The starting design was a largely helical minibinder of 74 residues, and it had no settled way of sitting on its target, a GNAT family acetyltransferase from Bacillales. Every structure described here was predicted, and every verdict on binding was computed from those models rather than measured.

Target sequence: MITINQVTDPQEIELLFEAYRAFYDQVPTEAARQFLHDRITQGESVALVMKDSGMPIGFVQLYPVFSSLQCQKAFILNDMYMTAAYRNKGLGEQLLQEVFRFAKAQGACYVTLETMPTNAPAKALYKKVGMVADMMQHYTKTL

Starting binder: MRRRYRREERLEALIFAKWMVKLGREYLDPDDPQTRRSIEILEDWVENGGRKEYYFDKAEEYLERFKELVRRAR

Predicted complex (target, then binder):
């Protein structure tokens, strides 16, 4: 049975977060574990965990932001990870649909994310669930 | 030559092993010697954080068999 719930105890997704970071060639650190803990317990992120009969199989982490023009909350979908055995089974779509339902219930006016322009599988999924690529330029200054 | 596993694959296997041990204790006969042996192997691997590389391929084999047994028992 597939369930998707808000994470209240960061321990529920520590191994998934570690696997997510390892997938992107990040080394394990105590600082990374503490980062996840602090974001969730201080209310600075909202994480959802997908479980198969109680077993954690995927997660998302959302960062709250605001639209000053709409005077409403919004979310950045910053992290999304599914374990390899559960990929390509429509579960990514199901997880994204729950993110949109959750965000709407929280009074958010949109959910936004970034993906590499060359990531065709991710772009196809986002389009399938009704997301639209925008035209905004992103500027970064390293400090 | 046996396949080397990426670190995220080992972490995912550890997630499955922890949940299979939990489910095995809840749904399988603790007096079955083969069930007990399978749980002991998985627990040892879990307790060592998946660091015993010589058990990784064996743990994966036991995990797949154990998933099937638990699925049938539920």
């Amino acid at each position: 049975m597939i369930t998707i719930n808000q994470v209240t105890d960061p321990q529920e997704i520590e191994l998934l977060f570690e696997a997510y970071r390892a997938f992107y060639d990040q080394v394990p650190t105590e600082a990374a574990r503490q980062f996840l803990h602090d974001r969730i317990t201080q209310g600075e992120s909202v994480a959802l965990v997908m479980k198969d009969s109680g077993m954690p199989i995927g997660f998302v982490q959302l960062y709250p932001v605001f639209s000053s023009l709409q005077c409403q909350k919004a979310f950045i979908l910053n992290d999304m990870y599914m374990t390899a055995a559960y990929r390509n089974k429509g579960l990514g779509e199901q997880l994204l649909q729950e993110v949109f339902r959750f965000a709407k219930a929280q009074g958010a006016c949109y959910v936004t994310l970034e993906t590499m322009p060359t990531n065709a599988p991710a772009k196809a999924l986002y389009k399938k669930v009704g997301m639209v690529a925008d035209m905004m330029q992103h500027y970064t200054k390293t400090l | 030559m046996r396949r080397r596993y990426r670190r995220e694959e080992r972490l995912e296997a550890l997630i499955f092993a922890k949940w299979m041990v939990k489910l095995g204790r809840e749904y399988l006969d603790p007096d079955d010697p083969q069930t007990r042996r399978s749980i002991e192997i998985l627990e040892d691997w879990v307790e060592n954080g998946g660091r015993k590389e010589y058990y990784f391929d064996k743990a994966e084999e036991y995990l797949e068999r154990f998933k099937e047994l638990v699925r049938r028992a539920r």

Each candidate was made from the best design so far, the baseline, and replacements always refer to the binder.

Judged against the starting design, the F16→Y variant's predicted hold on the target was looser. The replacement added a hydroxyl to an aromatic ring in the first helix, but neither version docked reliably, so no contact could explain the difference.

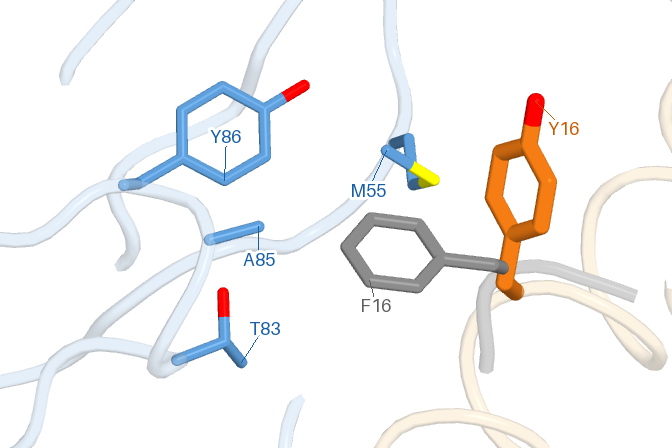
Close-up of F16→Y, with the old side chain in gray, the new one in orange, and target M55, T83, A85 and Y86 in blue. These views use one predicted model apiece and draw its polar contacts as dashes; the description keeps to bonds found in a majority of the models.

K18→E appeared detrimental to predicted binding. It reversed a charge farther along the same helix, and the binder's placement remained too uncertain to say what either charge faced.

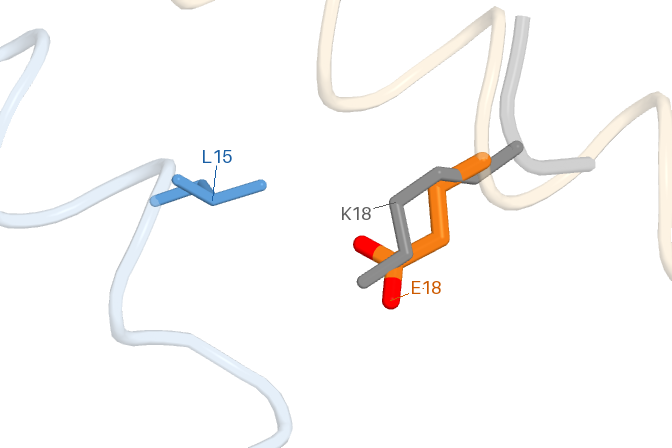
K18→E shown with target L15.

With R7→K/E12→D, the binder was expected to grip the target less well. Both first-helix replacements preserved charge, one exchanging a guanidinium for an amine and the other shortening an acid. No dependable binding mode emerged.

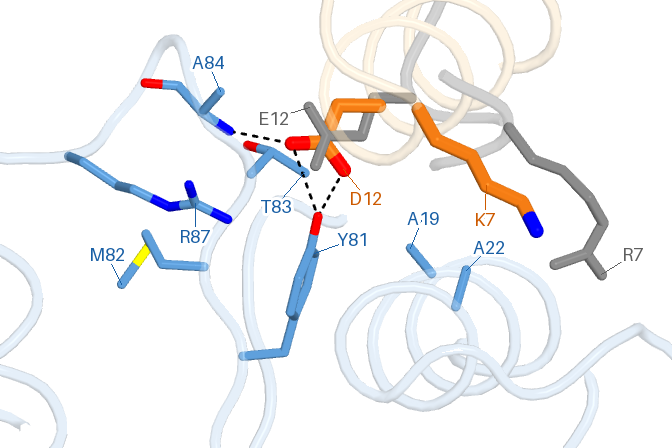
R7→K/E12→D with target residues including A19, A22, Y81 and R87.

The computed change in binding for R7→N/K18→W was a decrease. Two positive charges gave way to a small amide and a bulky indole, and the model still could not settle on a position for the binder.

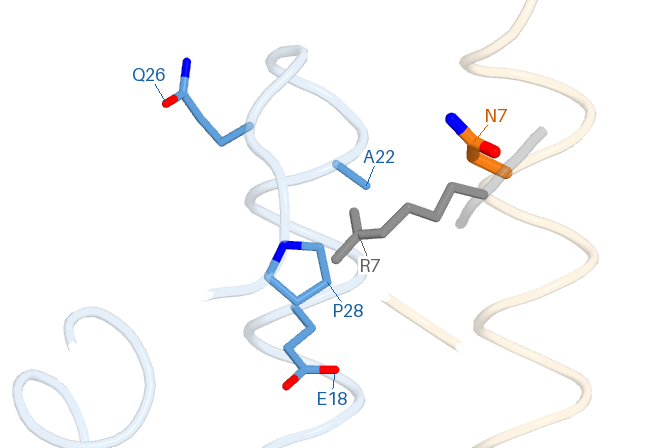
R7→N with target E18, A22, Q26 and P28.

For the binder carrying E12→R/I15→Y, modelled association was disfavored relative to the baseline. This candidate combined a charge reversal with a larger, aromatic side chain one helical turn away, again without an interface that could be interpreted.

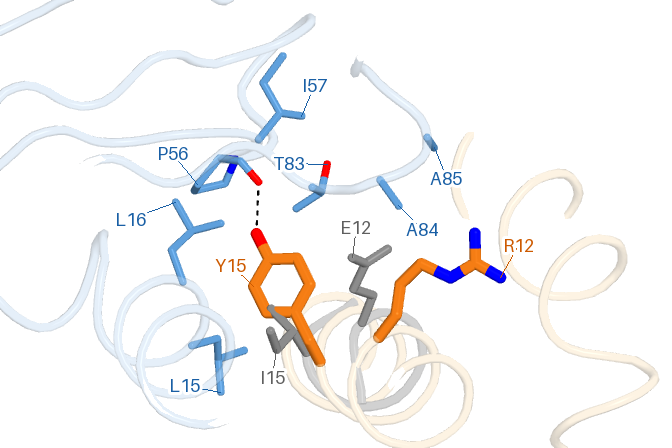
E12→R/I15→Y with target residues including L15, L16, P56 and T83, the old binder superposed on the new pose.

The predicted hold of R7→K/E12→W was looser than the baseline's. Binder position 7 stayed long and positive while position 12 became large and aromatic. Docking remained unresolved, and the starting design was still the baseline.

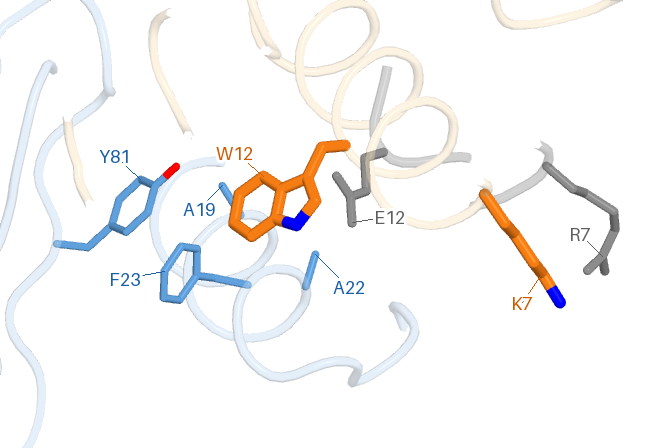
R7→K/E12→W with target A19, A22, F23 and Y81, the old binder superposed on the new pose.

R7→V appeared beneficial to predicted binding. Where the arginine version had no defined placement, the binder now settled with V7 against target A22 and P28. Alanine and proline offer a small nonpolar surface, which probably suited a compact hydrocarbon better than a long, charged chain. Lysine and asparagine, both polar, had not produced a pose either, although each had come with a second replacement. R7→V became the baseline.

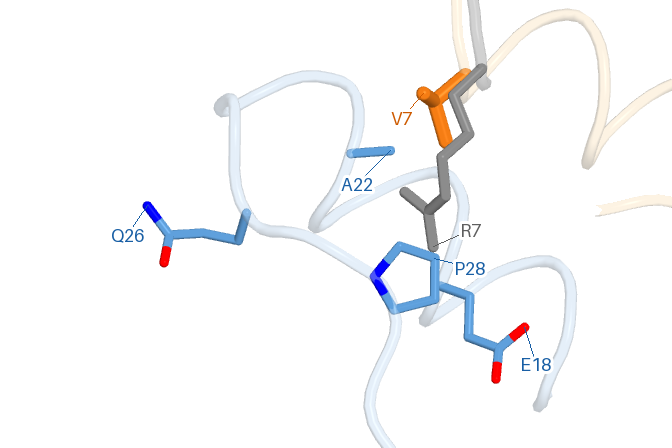
R7→V with target E18, A22, Q26 and P28.

With E8→A/L11→V, the modelled grip was worse. In the baseline, binder E8 lay against target A19, A22 and F23, and binder L11 against target E18, A19 and P28. With both shortened, the pose became uncertain again. The smaller side chains may have failed to reach the target helix, but their separate effects were unknown.

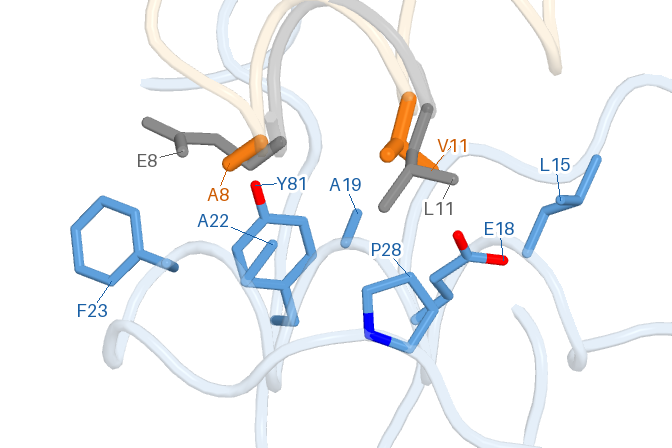
E8→A/L11→V with target residues including E18, A19, A22, F23 and P28.

For L11→F/W19→V, the computed change in binding was a large decrease. Binder L11 had rested on target E18, A19 and P28, while binder W19 had covered target G54 and M55, and the candidate could no longer be placed reliably. Glycine leaves backbone accessible to a flat ring, a contact valine would struggle to reproduce. Crowding by the new phenylalanine was also plausible.

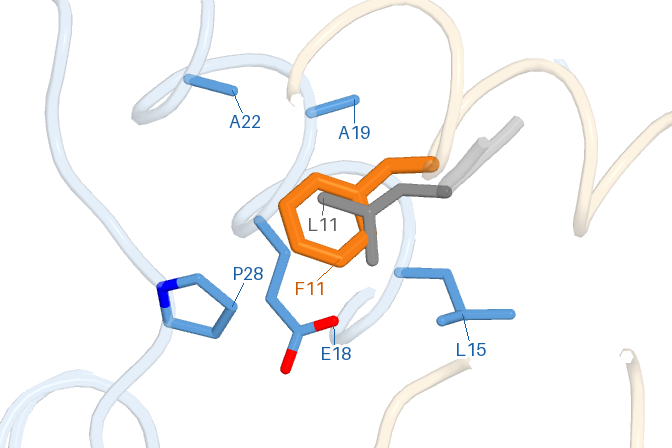
L11→F with target L15, E18, A19, A22 and P28.

For the binder carrying L23→E/E61→Y, predicted association was favored over the baseline. Binder L23, in a loop, had made no lasting contact, and the glutamate only grazed target S53 and G54. Position 61, in the third helix, had no consistent partner before or after.

The clearer changes lay elsewhere. Binder I15 gained contact with target P56, binder W19 formed a hydrogen bond to the backbone of target S53, and binder R51 no longer sat near the similarly charged target R33. That suggested a more comfortable seating of the binder, though neither replacement could be credited alone. Both were carried forward.

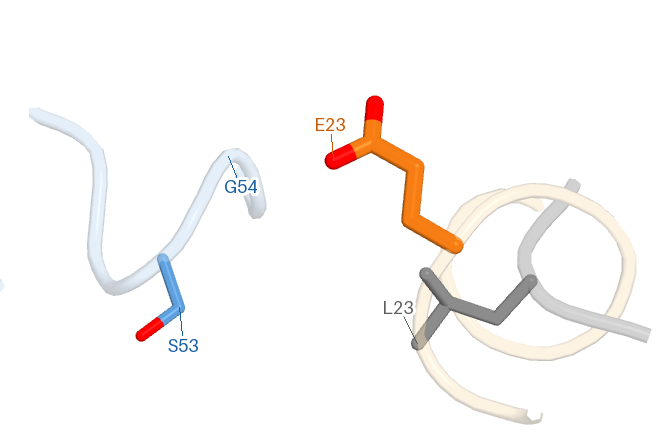
L23→E with target S53 and G54.

Judged against this new baseline, the I15→L variant's predicted hold was looser. Both isomers touched the hydrophobic patch of target L15, L16 and P56, but with leucine, binder W19 lost its contact with target G54. Moving the side chain's branch point may have altered how the next helical turn met the target.

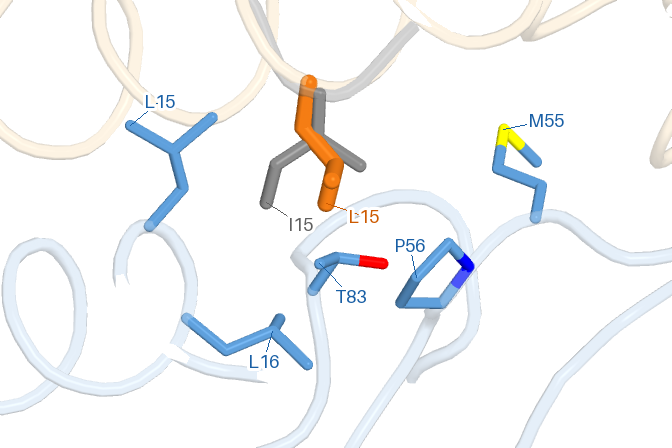
Binder I15→L with target L15, L16, M55, P56 and T83.

E23→M appeared detrimental to modelled binding. The glutamate's glancing contact with target S53 and G54 disappeared. Elsewhere, binder R6 gained a salt bridge to target D25, and binder E12 and W19 gained packing against target Y81 and S53 respectively, so the contacts did not readily explain the decline. This loop position may simply have preferred a charged side chain to a greasy one such as methionine or the original leucine.

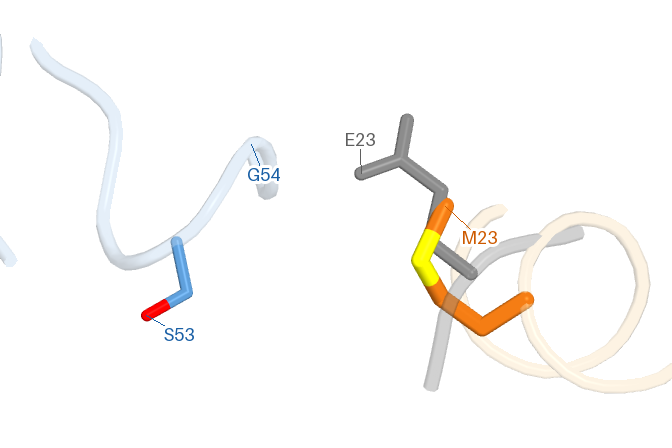
E23→M with target S53 and G54.

With F16→Y/D57→G, the binder was predicted to grip less well. Tyrosine kept the phenylalanine's contact with target M55, and binder position 57 had no steady partner either way, but binder W19 now leaned on target S53 without its backbone hydrogen bond. Glycine could have loosened the third helix, and F16→Y had already fared worse alone in the starting design, so either might have contributed.

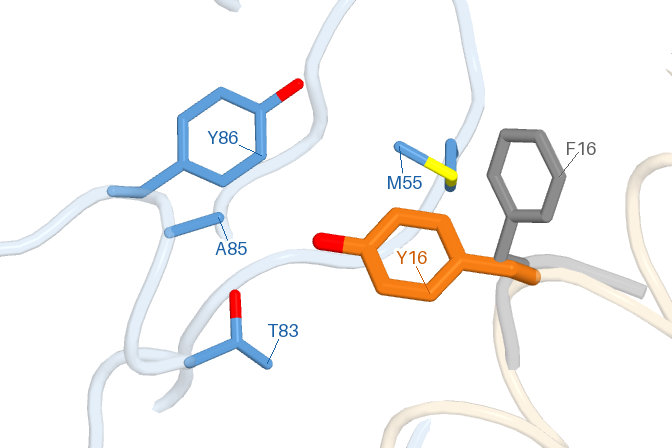
F16→Y with target M55, T83, A85 and Y86.

Computed binding showed a large decrease for E12→K/W19→Y. Binder E12 had hydrogen-bonded to target Y81 and the backbone of A84 while resting on T83. Binder W19 had bonded to the backbone of target S53 and covered G54 and M55. The candidate had no trustworthy pose. Lysine cannot accept hydrogen bonds as a carboxylate does, and tyrosine places its donor differently from tryptophan, so two anchors may have been disturbed at once.

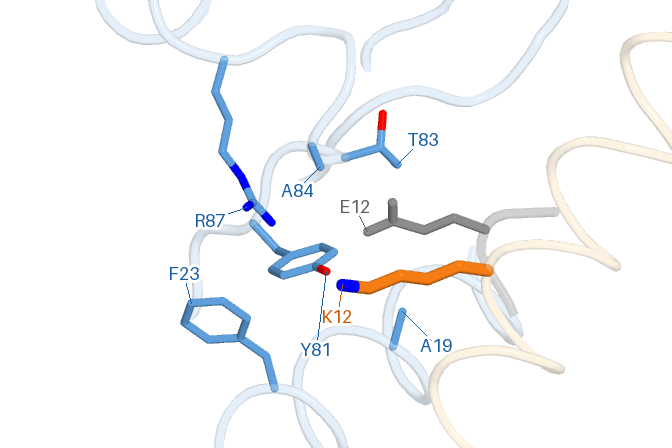
E12→K with target residues including Y81, T83, A84 and R87, the variant superposed on the earlier design's pose.

For the binder carrying K18→Q/K52→Y, predicted association was strongly favored over the baseline. Glutamine only brushed target L15, as lysine had, and binder loop position 52 made no persistent contact in either form. The gains came from other loop residues, with binder Y27 settling against target S53 and binder Y54 against target P28 and T29. The effect therefore seemed indirect, perhaps through loop conformation or reduced positive charge, and could not be assigned to one replacement. Both entered the baseline.

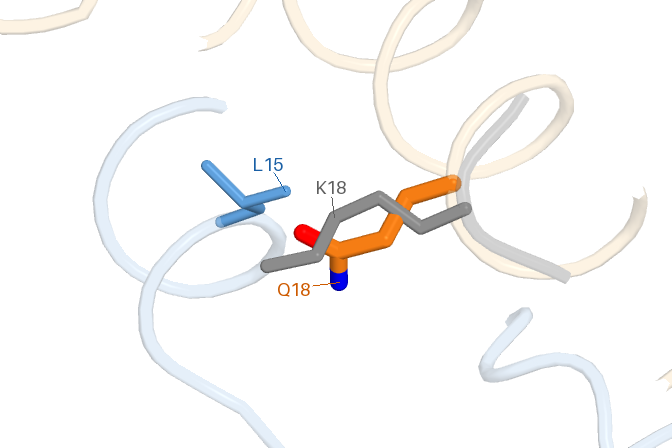
K18→Q with target L15.

Against that baseline, the modelled hold of L11→R/Y54→D was far looser. Binder L11 had contacted target E18 and A19, while binder Y54 had stretched across target P28, T29, E30 and R33, hydrogen-bonding to the latter two. Afterwards the binder's position was undefined. Although each new charge had an opposite one nearby on the target, any attraction apparently failed to repay the lost hydrophobic and aromatic packing.

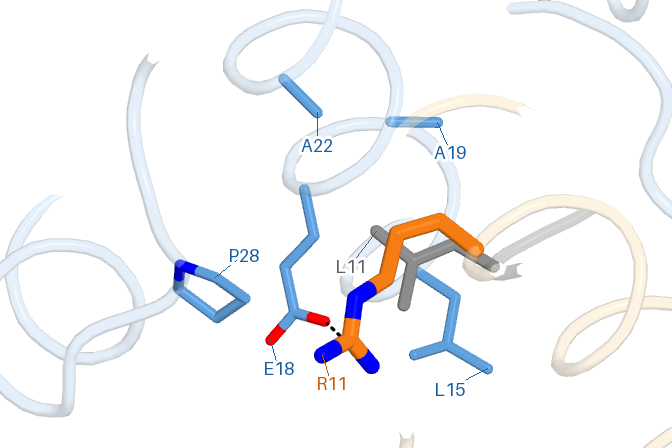
L11→R with target L15, E18, A19, A22 and P28.

E8→Y/Q34→E appeared severely detrimental to predicted binding. Tyrosine retained the glutamate's contacts with target A19, A22 and F23, while position 34, in the binder's second helix, lost a faint touch on target M55 and A85. Farther away, binder Y27 came off target S53, and binder Y54 off target P28 and T29. The bulkier ring may have tilted the binder, although the added charge at position 34 could not be excluded as the cause.

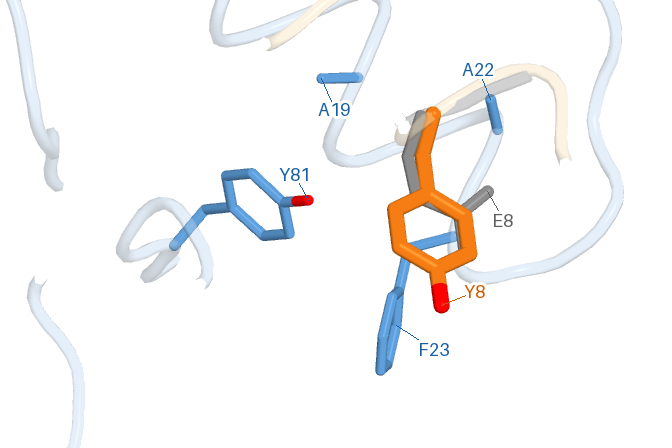
E8→Y with target A19, A22, F23 and Y81.

With Y54→D/Y55→F, the expected grip was much worse. Binder Y54 had engaged target P28, T29, E30 and R33, and binder Y55 had lain on target L15, E18 and P28. Neither new residue kept a stable contact. Both candidates containing Y54→D thus fell steeply, suggesting that a short acid could not stand in for this ring, though that replacement was never tested alone.

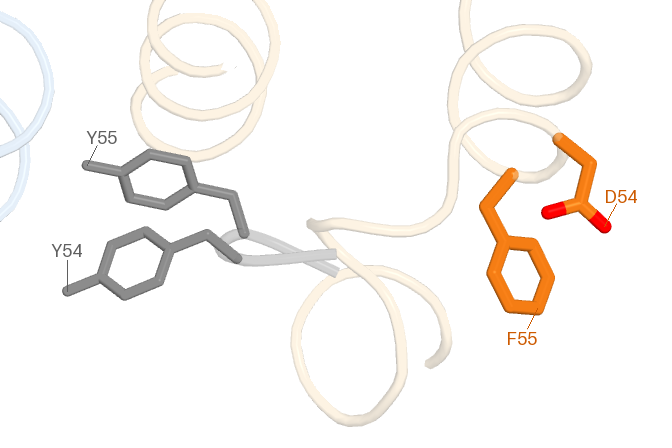
Y54→D/Y55→F, with the old binder superposed on the new pose.

For E8→N, there was essentially no change in computed binding. Asparagine kept the glutamate's contacts with target A19, A22 and F23 and added a hydrogen bond to target Y81. The negative charge therefore seemed dispensable, and the new bond brought no evident net benefit. The baseline kept E8.

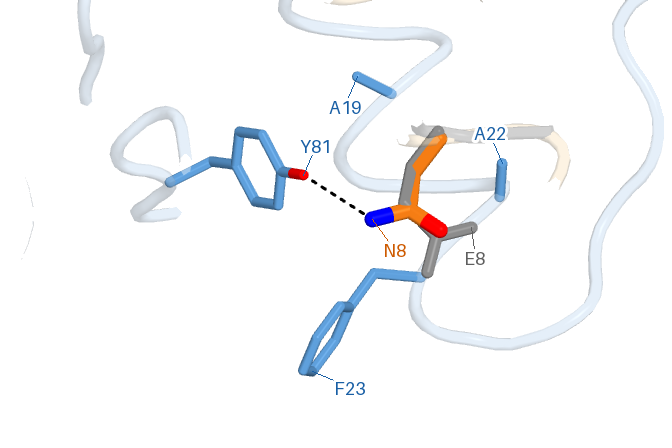
E8→N with target A19, A22, F23 and Y81.

The best design overall was R7→V/K18→Q/L23→E/K52→Y/E61→Y. It was predicted to bind far better than the start, and its interface was modelled with confidence.

Final binder: MRRRYRVEERLEALIFAQWMVKEGREYLDPDDPQTRRSIEILEDWVENGGRYEYYFDKAEYYLERFKELVRRAR

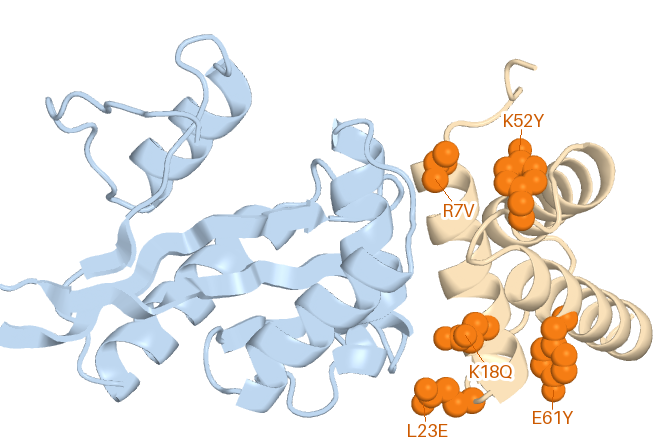
The whole final complex, with the target in pale blue, the binder in pale orange, and side chains that differ from the start as orange spheres.

The predictions favored a binder that laid one helix across the target, with aliphatic side chains matched to its nonpolar patches. Binder V7 met target A22 and P28, and was the only replacement shown to help by itself. Binder L11 met target E18 and A19, binder L14 met target L15, and binder I15 met target L15, L16 and P56, where even leucine was a poorer substitute. Farther along, aromatic rings took over, with binder F16 on target M55 and binder W19 spanning target S53 to M55 while hydrogen-bonding to the backbone.

Polar contacts and loop tyrosines completed the modelled interface. Glutamate suited binder position 12, where it bonded to target Y81 and the A84 backbone and paired with R87, while binder R6 paired with target D25. Binder position 8 accepted glutamate or asparagine. Binder Y54 supplied both a ring and hydrogen bonds along target P28, T29, E30 and R33, binder Y55 covered target L15, E18 and P28, and binder Y27 rested on target S53. At the binder's margins, the predictions preferred glutamate to methionine at position 23, while Q18, Y52 and Y61 arrived in favorable pairs with little or no contact of their own.

The models argued against a long, charged side chain at binder position 7 and a hydroxyl on F16. With the caution due to paired replacements, they also disfavored resizing or charging L11, shrinking W19, reversing the charge of E12, placing alanine or tyrosine at position 8, and trading the ring of Y54 for a short acid.